Q: The target is DNA-directed RNA polymerase subunit Rpo11 from Candidatus Micrarchaeota: MEVKVLAKEKNVLELELEGGDRSLAQVIAERLNQEKDVDFAAYKVDHPLVSDPRLYVRTKKGDPVKLVLDTLKEIKKEVADFRKQFVEISK

The starting nanobody, numbered sequentially along its chain, is: QVQLVESGGGSVQAGGSLRLSCAASGVTLSNLDLGWFRQAPGKQREFVAAITPRDGSTYYADSVKGRFTITRDNAKNTMYLQMDSLKPEDTAVYYCNALTTGEDSDDDDYWGQGTQVTVSS

A model of the two together, with the target as the first chain:
Amino acid sequence: MEVKVLAKEKNVLELELEGGDRSLAQVIAERLNQEKDVDFAAYKVDHPLVSDPRLYVRTKKGDPVKLVLDTLKEIKKEVADFRKQFVEISK
Amino acid sequence: QVQLVESGGGSVQAGGSLRLSCAASGVTLSNLDLGWFRQAPGKQREFVAAITPRDGSTYYADSVKGRFTITRDNAKNTMYLQMDSLKPEDTAVYYCNALTTGEDSDDDDYWGQGTQVTVSS
Repeated sequence: MEVKVLAKEKNVLELELEGGDRSLAQVIAERLNQEKDVDFAAYKVDHPLVSDPRLYVRTKKGDPVKLVLDTLKEIKKEVADFRKQFVEISK
Repeated sequence: QVQLVESGGGSVQAGGSLRLSCAASGVTLSNLDLGWFRQAPGKQREFVAAITPRDGSTYYADSVKGRFTITRDNAKNTMYLQMDSLKPEDTAVYYCNALTTGEDSDDDDYWGQGTQVTVSS
């Protein structure tokens, strides 16, 4: 997966996730929409068989790149916690 | 001076259609990140649809995908929201929005006055 930056402005970030999974764009957008400094985040896949996912973020304030990074850190922690609990299940 | 004016709101029965318009003066919409937002009584304003200046890419809230279509007519300097298969939960005041972008912008967010959409069951 490679991240292409389509737009990077003070309050706008648009990305294309080349070779990426739609679910990743969707989860990032859903989490960003819970942030008070985010106007909205949205994702799309125009042609599911041939198009890469896109992610669009507009902020009220704050750097949209930093907000995405912070969201990725939160997702990483949740996955780590799930994995830890799954070790208990495997016993 | 920048002015965004919504029109086309009204009352309609569930399953019906409406087309909202956002006419702009004092700014050229083709160069801006554009959007529609809505706010129901007692709720926070939520995103509905967006269209980008670069390639005209459109984005939609999951609740309206497949039912709503955002378009832009650069010759008329007007943005539209076609709303089909309307549901009572679509009842809200709808706002058009334009964001100036780039490092030279003053972070100007332009908002219309809002137009009421009421969908009865």

A: All structures and outcomes here are computed predictions, with no binding measurements behind them.

Q: What does p.Tyr59Phe do to the nanobody?

A: Computed binding goes down. In CDR2, Tyr59 lies against the target's Glu14, Ala42, Tyr43, Lys44, Arg54 and Tyr56. Phenylalanine keeps that packing but lacks the hydroxyl that hydrogen-bonds to Glu14, which probably explains the loss.

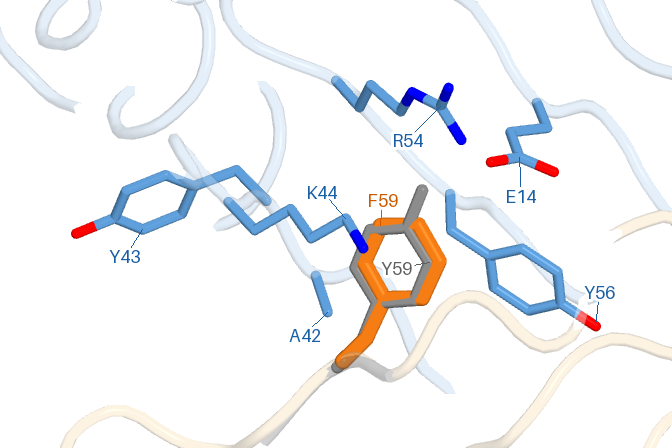
Mutation p.Tyr59Phe, with the old side chain gray, the new one orange and target residues, including Glu14 and Tyr56, blue. In every panel, a dashed line is a polar contact in that particular model; the description keeps to bonds found in a majority of the models.

Q: And p.Tyr59Lys?

A: It is far less likely to bind, by the model, which finds no reliable binding arrangement. A flexible, charged chain presumably cannot replace the ring's broad surface.

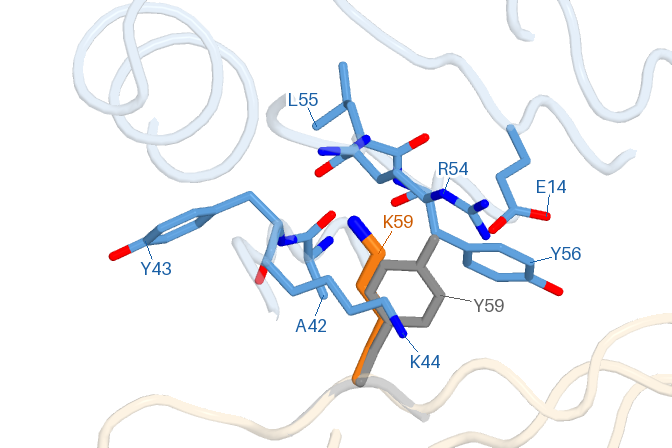
Mutation p.Tyr59Lys overlaid on the reference pose, near target Glu14, Lys44 and Tyr56.

Q: What about p.Asp33Ser/p.Gly35Asp/p.Arg54Leu?

A: These are expected to reduce affinity sharply. In the reference, CDR1's Asp33 hydrogen-bonds to target Tyr56, Gly35 grazes target Arg58, and CDR2's Arg54 forms a salt bridge with target Glu14. The variant cannot be placed confidently, and no single mutation can be blamed.

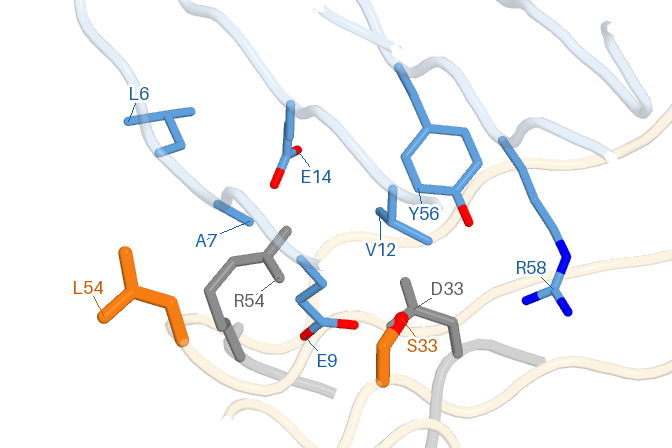
Mutations p.Asp33Ser/p.Arg54Leu near target Glu14, Tyr56 and Arg58.

Q: How does p.Thr52Gly fare?

A: It is expected to hurt. CDR2's Thr52 rests against target Tyr56, and glycine has no side chain to do so. A new hydrogen bond from binder Lys65 to the backbone of target Tyr43 apparently fails to compensate.

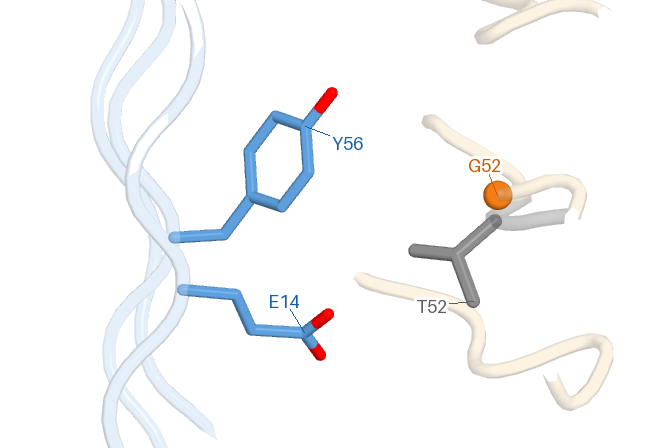
Mutation p.Thr52Gly beside target Glu14 and Tyr56.

Q: And p.Asn97Trp, in CDR3?

A: This design is expected to be a weaker binder. Asn97 hydrogen-bonds to target Arg58, whereas tryptophan packs against Arg58 and Phe40, and binder Asp109 gains a salt bridge to Arg58. The lost bond or added bulk may outweigh these gains.

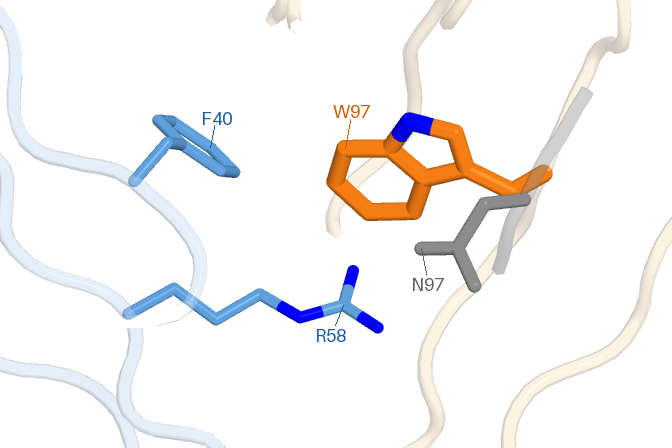
Mutation p.Asn97Trp with target Phe40 and Arg58.

Q: What happens with p.Leu34Gln/p.Thr52His/p.Gly102Tyr?

A: Computed binding falls steeply, and no dependable complex emerges. In the reference, Thr52 contacts target Tyr56, CDR1's Leu34 only brushes target Arg58, and CDR3's Gly102 makes no lasting contact. Crowding at position 52 or a disturbed fold is possible, but the effects cannot be separated.

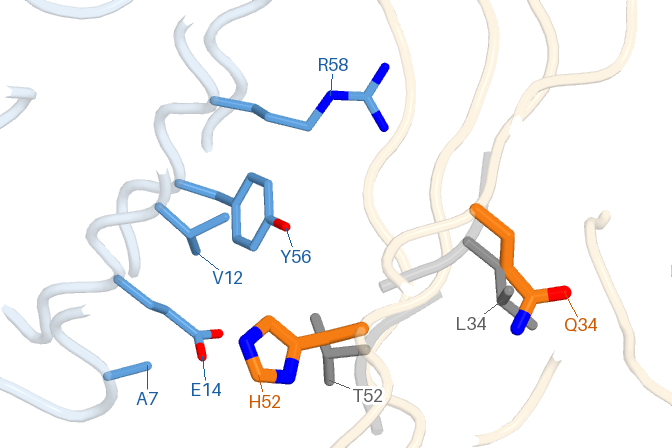
Mutations p.Leu34Gln/p.Thr52His near target Glu14, Tyr56 and Arg58.

Q: What does p.Arg54Gly do?

A: It is expected to reduce affinity. The binder loses its salt bridge to target Glu14 and its packing against Ala7, and binder Ser57 stops hydrogen-bonding to target Lys44. Glycine may also loosen CDR2.

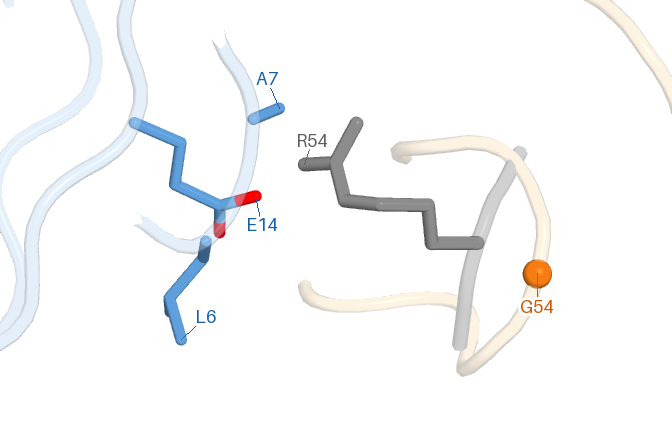
Mutation p.Arg54Gly near target Leu6, Ala7 and Glu14.

Q: And p.Tyr59Asp?

A: By the model, it is much less likely to bind, and its placement is uncertain. Aspartate is probably too short to reproduce tyrosine's packing, and target Glu14 may repel it.

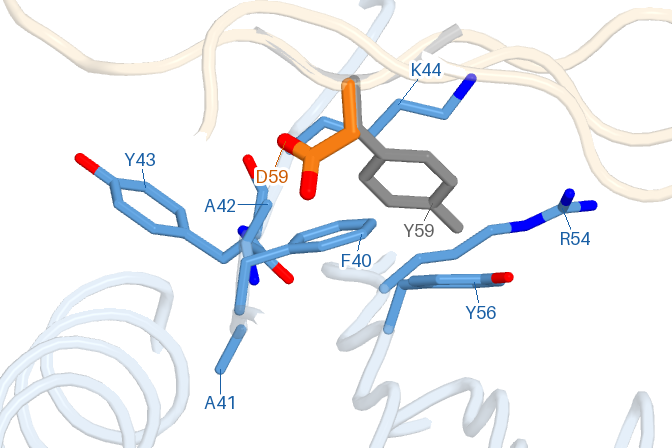
Mutation p.Tyr59Asp overlaid on the reference pose, near target Ala42, Lys44 and Tyr56.

Q: How about p.Thr52Val?

A: Computed binding is about unchanged, so the starting design remains the reference. Valine resembles threonine in shape and still contacts target Tyr56, suggesting that packing matters more here than the hydroxyl.

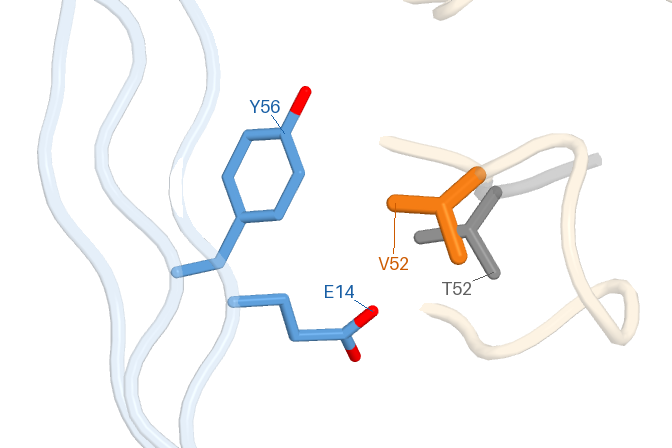
Mutation p.Thr52Val beside target Glu14 and Tyr56.

Q: What comes of p.Asp33Phe/p.Leu34Ile/p.Thr101Ile?

A: This is expected to be a much weaker binder. Phe33 lies against target Val12 and Tyr56 but loses Asp33's hydrogen bond to Tyr56 and the backbone hydrogen bond with Arg58. Ile34 has no stable target contact, CDR3's Ile101 still meets target Glu9, and binder Arg54 leaves target Ala7. These changes do not single out a cause.

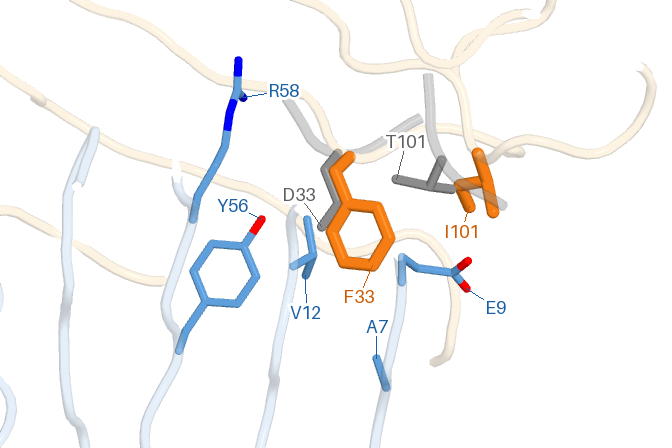
Mutations p.Asp33Phe/p.Thr101Ile near target Glu9, Val12 and Tyr56.

Q: And p.Asn97Asp?

A: Predicted affinity stays about level, and the mutation is not kept. The hydrogen bond to target Arg58 becomes a salt bridge, whose benefit may be offset by the cost of stripping water from a charge.

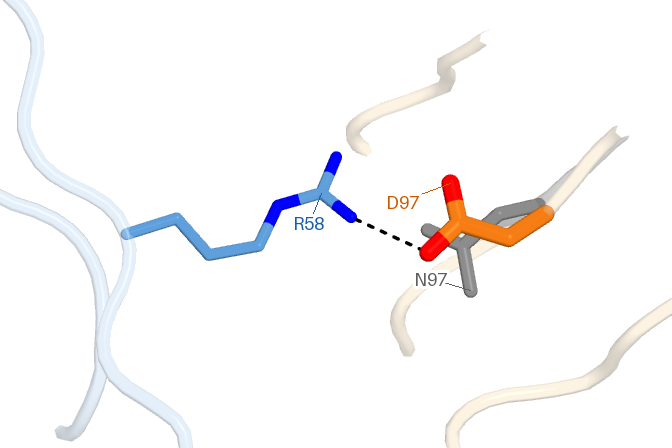
Mutation p.Asn97Asp beside target Arg58.

Q: What about p.Asp33Tyr?

A: It is expected to enhance affinity, and this design becomes the reference. Tyr33 gives up the earlier hydrogen bonds but spreads across target Glu9, Val12 and Tyr56. Binder Ala50 also reaches Tyr56, while binder Arg54 loses target Ala7. Broader packing seems to suit this strand surface better than a small charged group.

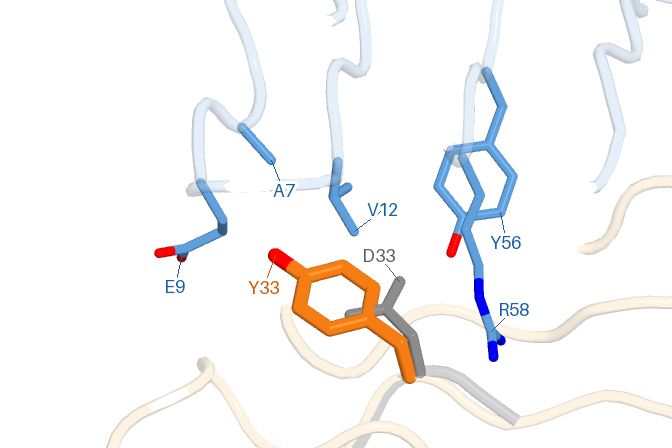
Mutation p.Asp33Tyr with target Glu9, Val12 and Tyr56.

Q: How does p.Tyr59Ile compare with that reference?

A: Computed binding drops sharply. Isoleucine touches only target Phe40 and Tyr56, giving up the Glu14 hydrogen bond and most of tyrosine's packing. Binder Tyr33 also slips off target Glu9 and Tyr56, so the smaller, branched side chain seems to unsettle the wider interface.

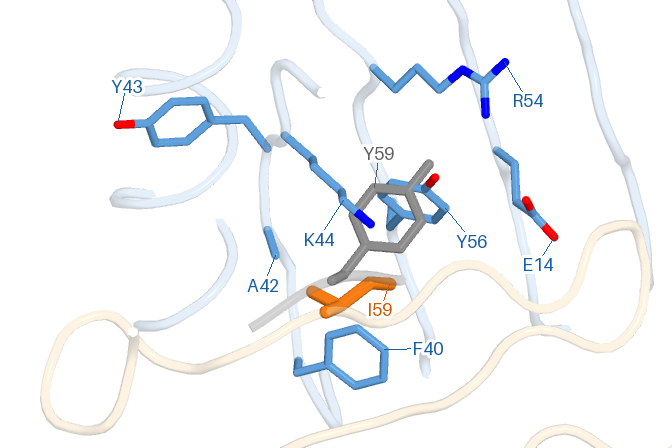
Mutation p.Tyr59Ile near target Glu14, Phe40 and Tyr56.

Q: And p.Ala50Thr/p.Leu99Gly/p.Asp108Phe?

A: Together they are expected to hurt. CDR2's Thr50 keeps target Phe40 but loses Tyr56. In CDR3, Gly99 forfeits leucine's packing against target Arg58, and position 108 makes no steady contact either way. The lost packing may outweigh new hydrogen bonds from binder Lys65 and Thr101 to target Tyr43 and Glu9, respectively.

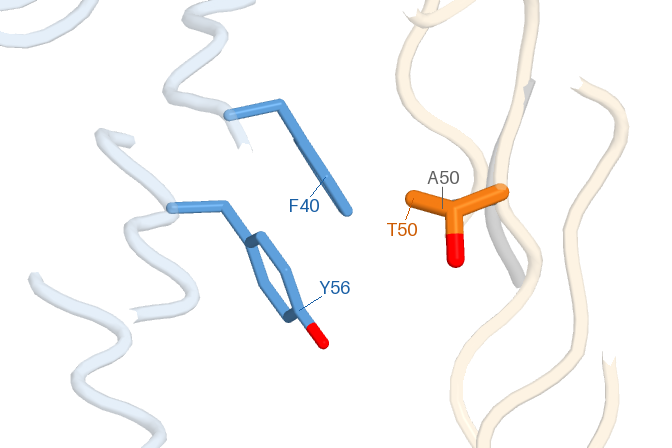
Mutation p.Ala50Thr beside target Phe40 and Tyr56.

Q: What does p.Tyr33Ile/p.Tyr59Trp/p.Asn97Phe do?

A: Computed binding goes up, making this the reference. Ile33 keeps target Tyr56 and exchanges Glu9 and Val12 for Phe40 and Arg58. Trp59 loses the hydrogen bond to target Glu14 but retains tyrosine's packing and adds Leu55. Phe97 trades its predecessor's bond to target Arg58 for contact with Phe40. Binder Asp62 also gains hydrogen bonds to target Gln26 and Tyr43. Greater hydrophobic coverage plausibly helps, though the credit belongs to the combination.

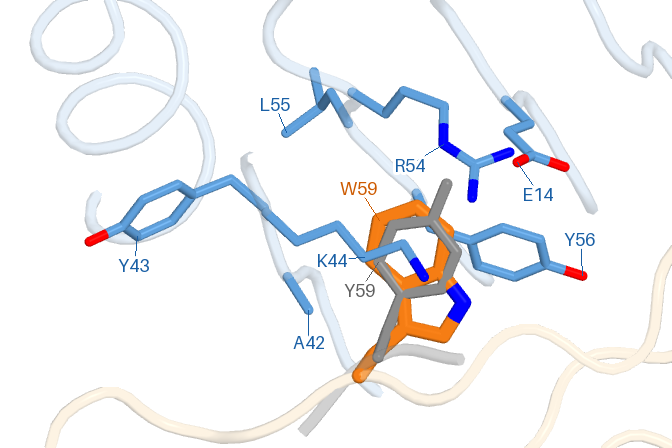
Mutation p.Tyr59Trp with target Glu14, Tyr43, Leu55 and Tyr56.

Q: And p.Trp59Ser/p.Glu103Asp/p.Ser105Tyr?

A: The model rates this far less likely to bind and gives no trustworthy pose. In the reference's CDR3, Glu103 contacts target Lys10, while Ser105 skims Asn11 and Arg58. Losing the large ring at position 59 is a likely cause, but it is not isolated here.

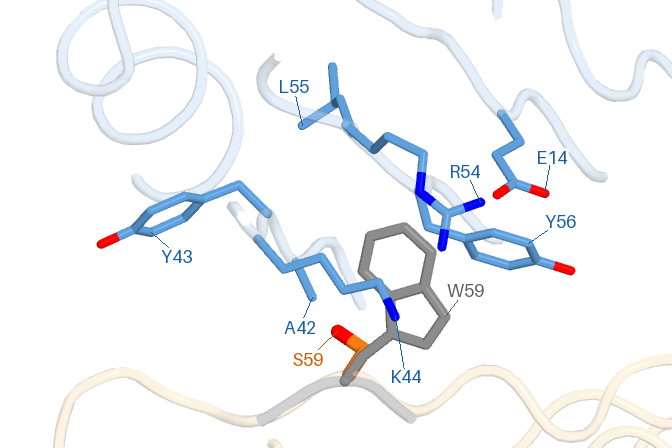
Mutation p.Trp59Ser overlaid on the reference pose, near target Glu14, Tyr43 and Tyr56.

Q: Which design comes out best overall?

A: The one carrying p.Asp33Ile/p.Tyr59Trp/p.Asn97Phe relative to the start. It is expected to be a much stronger binder than the starting nanobody, and its interface is predicted with confidence.

Its sequence is: QVQLVESGGGSVQAGGSLRLSCAASGVTLSNLILGWFRQAPGKQREFVAAITPRDGSTWYADSVKGRFTITRDNAKNTMYLQMDSLKPEDTAVYYCFALTTGEDSDDDDYWGQGTQVTVSS

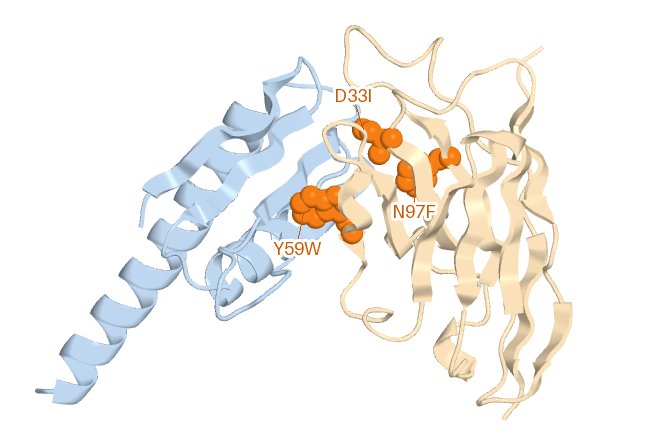
The final complex, with the target pale blue, the binder pale orange and the p.Asp33Ile/p.Tyr59Trp/p.Asn97Phe side chains as orange spheres.

Q: What does this target want from a binder?

A: The predictions favor broad packing across its strands, especially around Phe40 and Tyr56. Binder position 59 calls for a large aromatic: tyrosine does better than phenylalanine, and tryptophan features in the best combination. Position 33 prefers tyrosine to aspartate and accepts isoleucine alongside Trp59 and Phe97. Position 52 suits threonine or valine, while framework Phe37 and Phe47 cover target Phe40.

Around that patch, they favor keeping binder Arg54 paired with target Glu14. Position 97 accepts asparagine or aspartate facing target Arg58, or phenylalanine in the best combination.

They disfavor lysine, aspartate or isoleucine at binder position 59, glycine at 52 or 54, and tryptophan alone at 97. Extra hydrophobic bulk or an added salt bridge does not by itself ensure better predicted binding.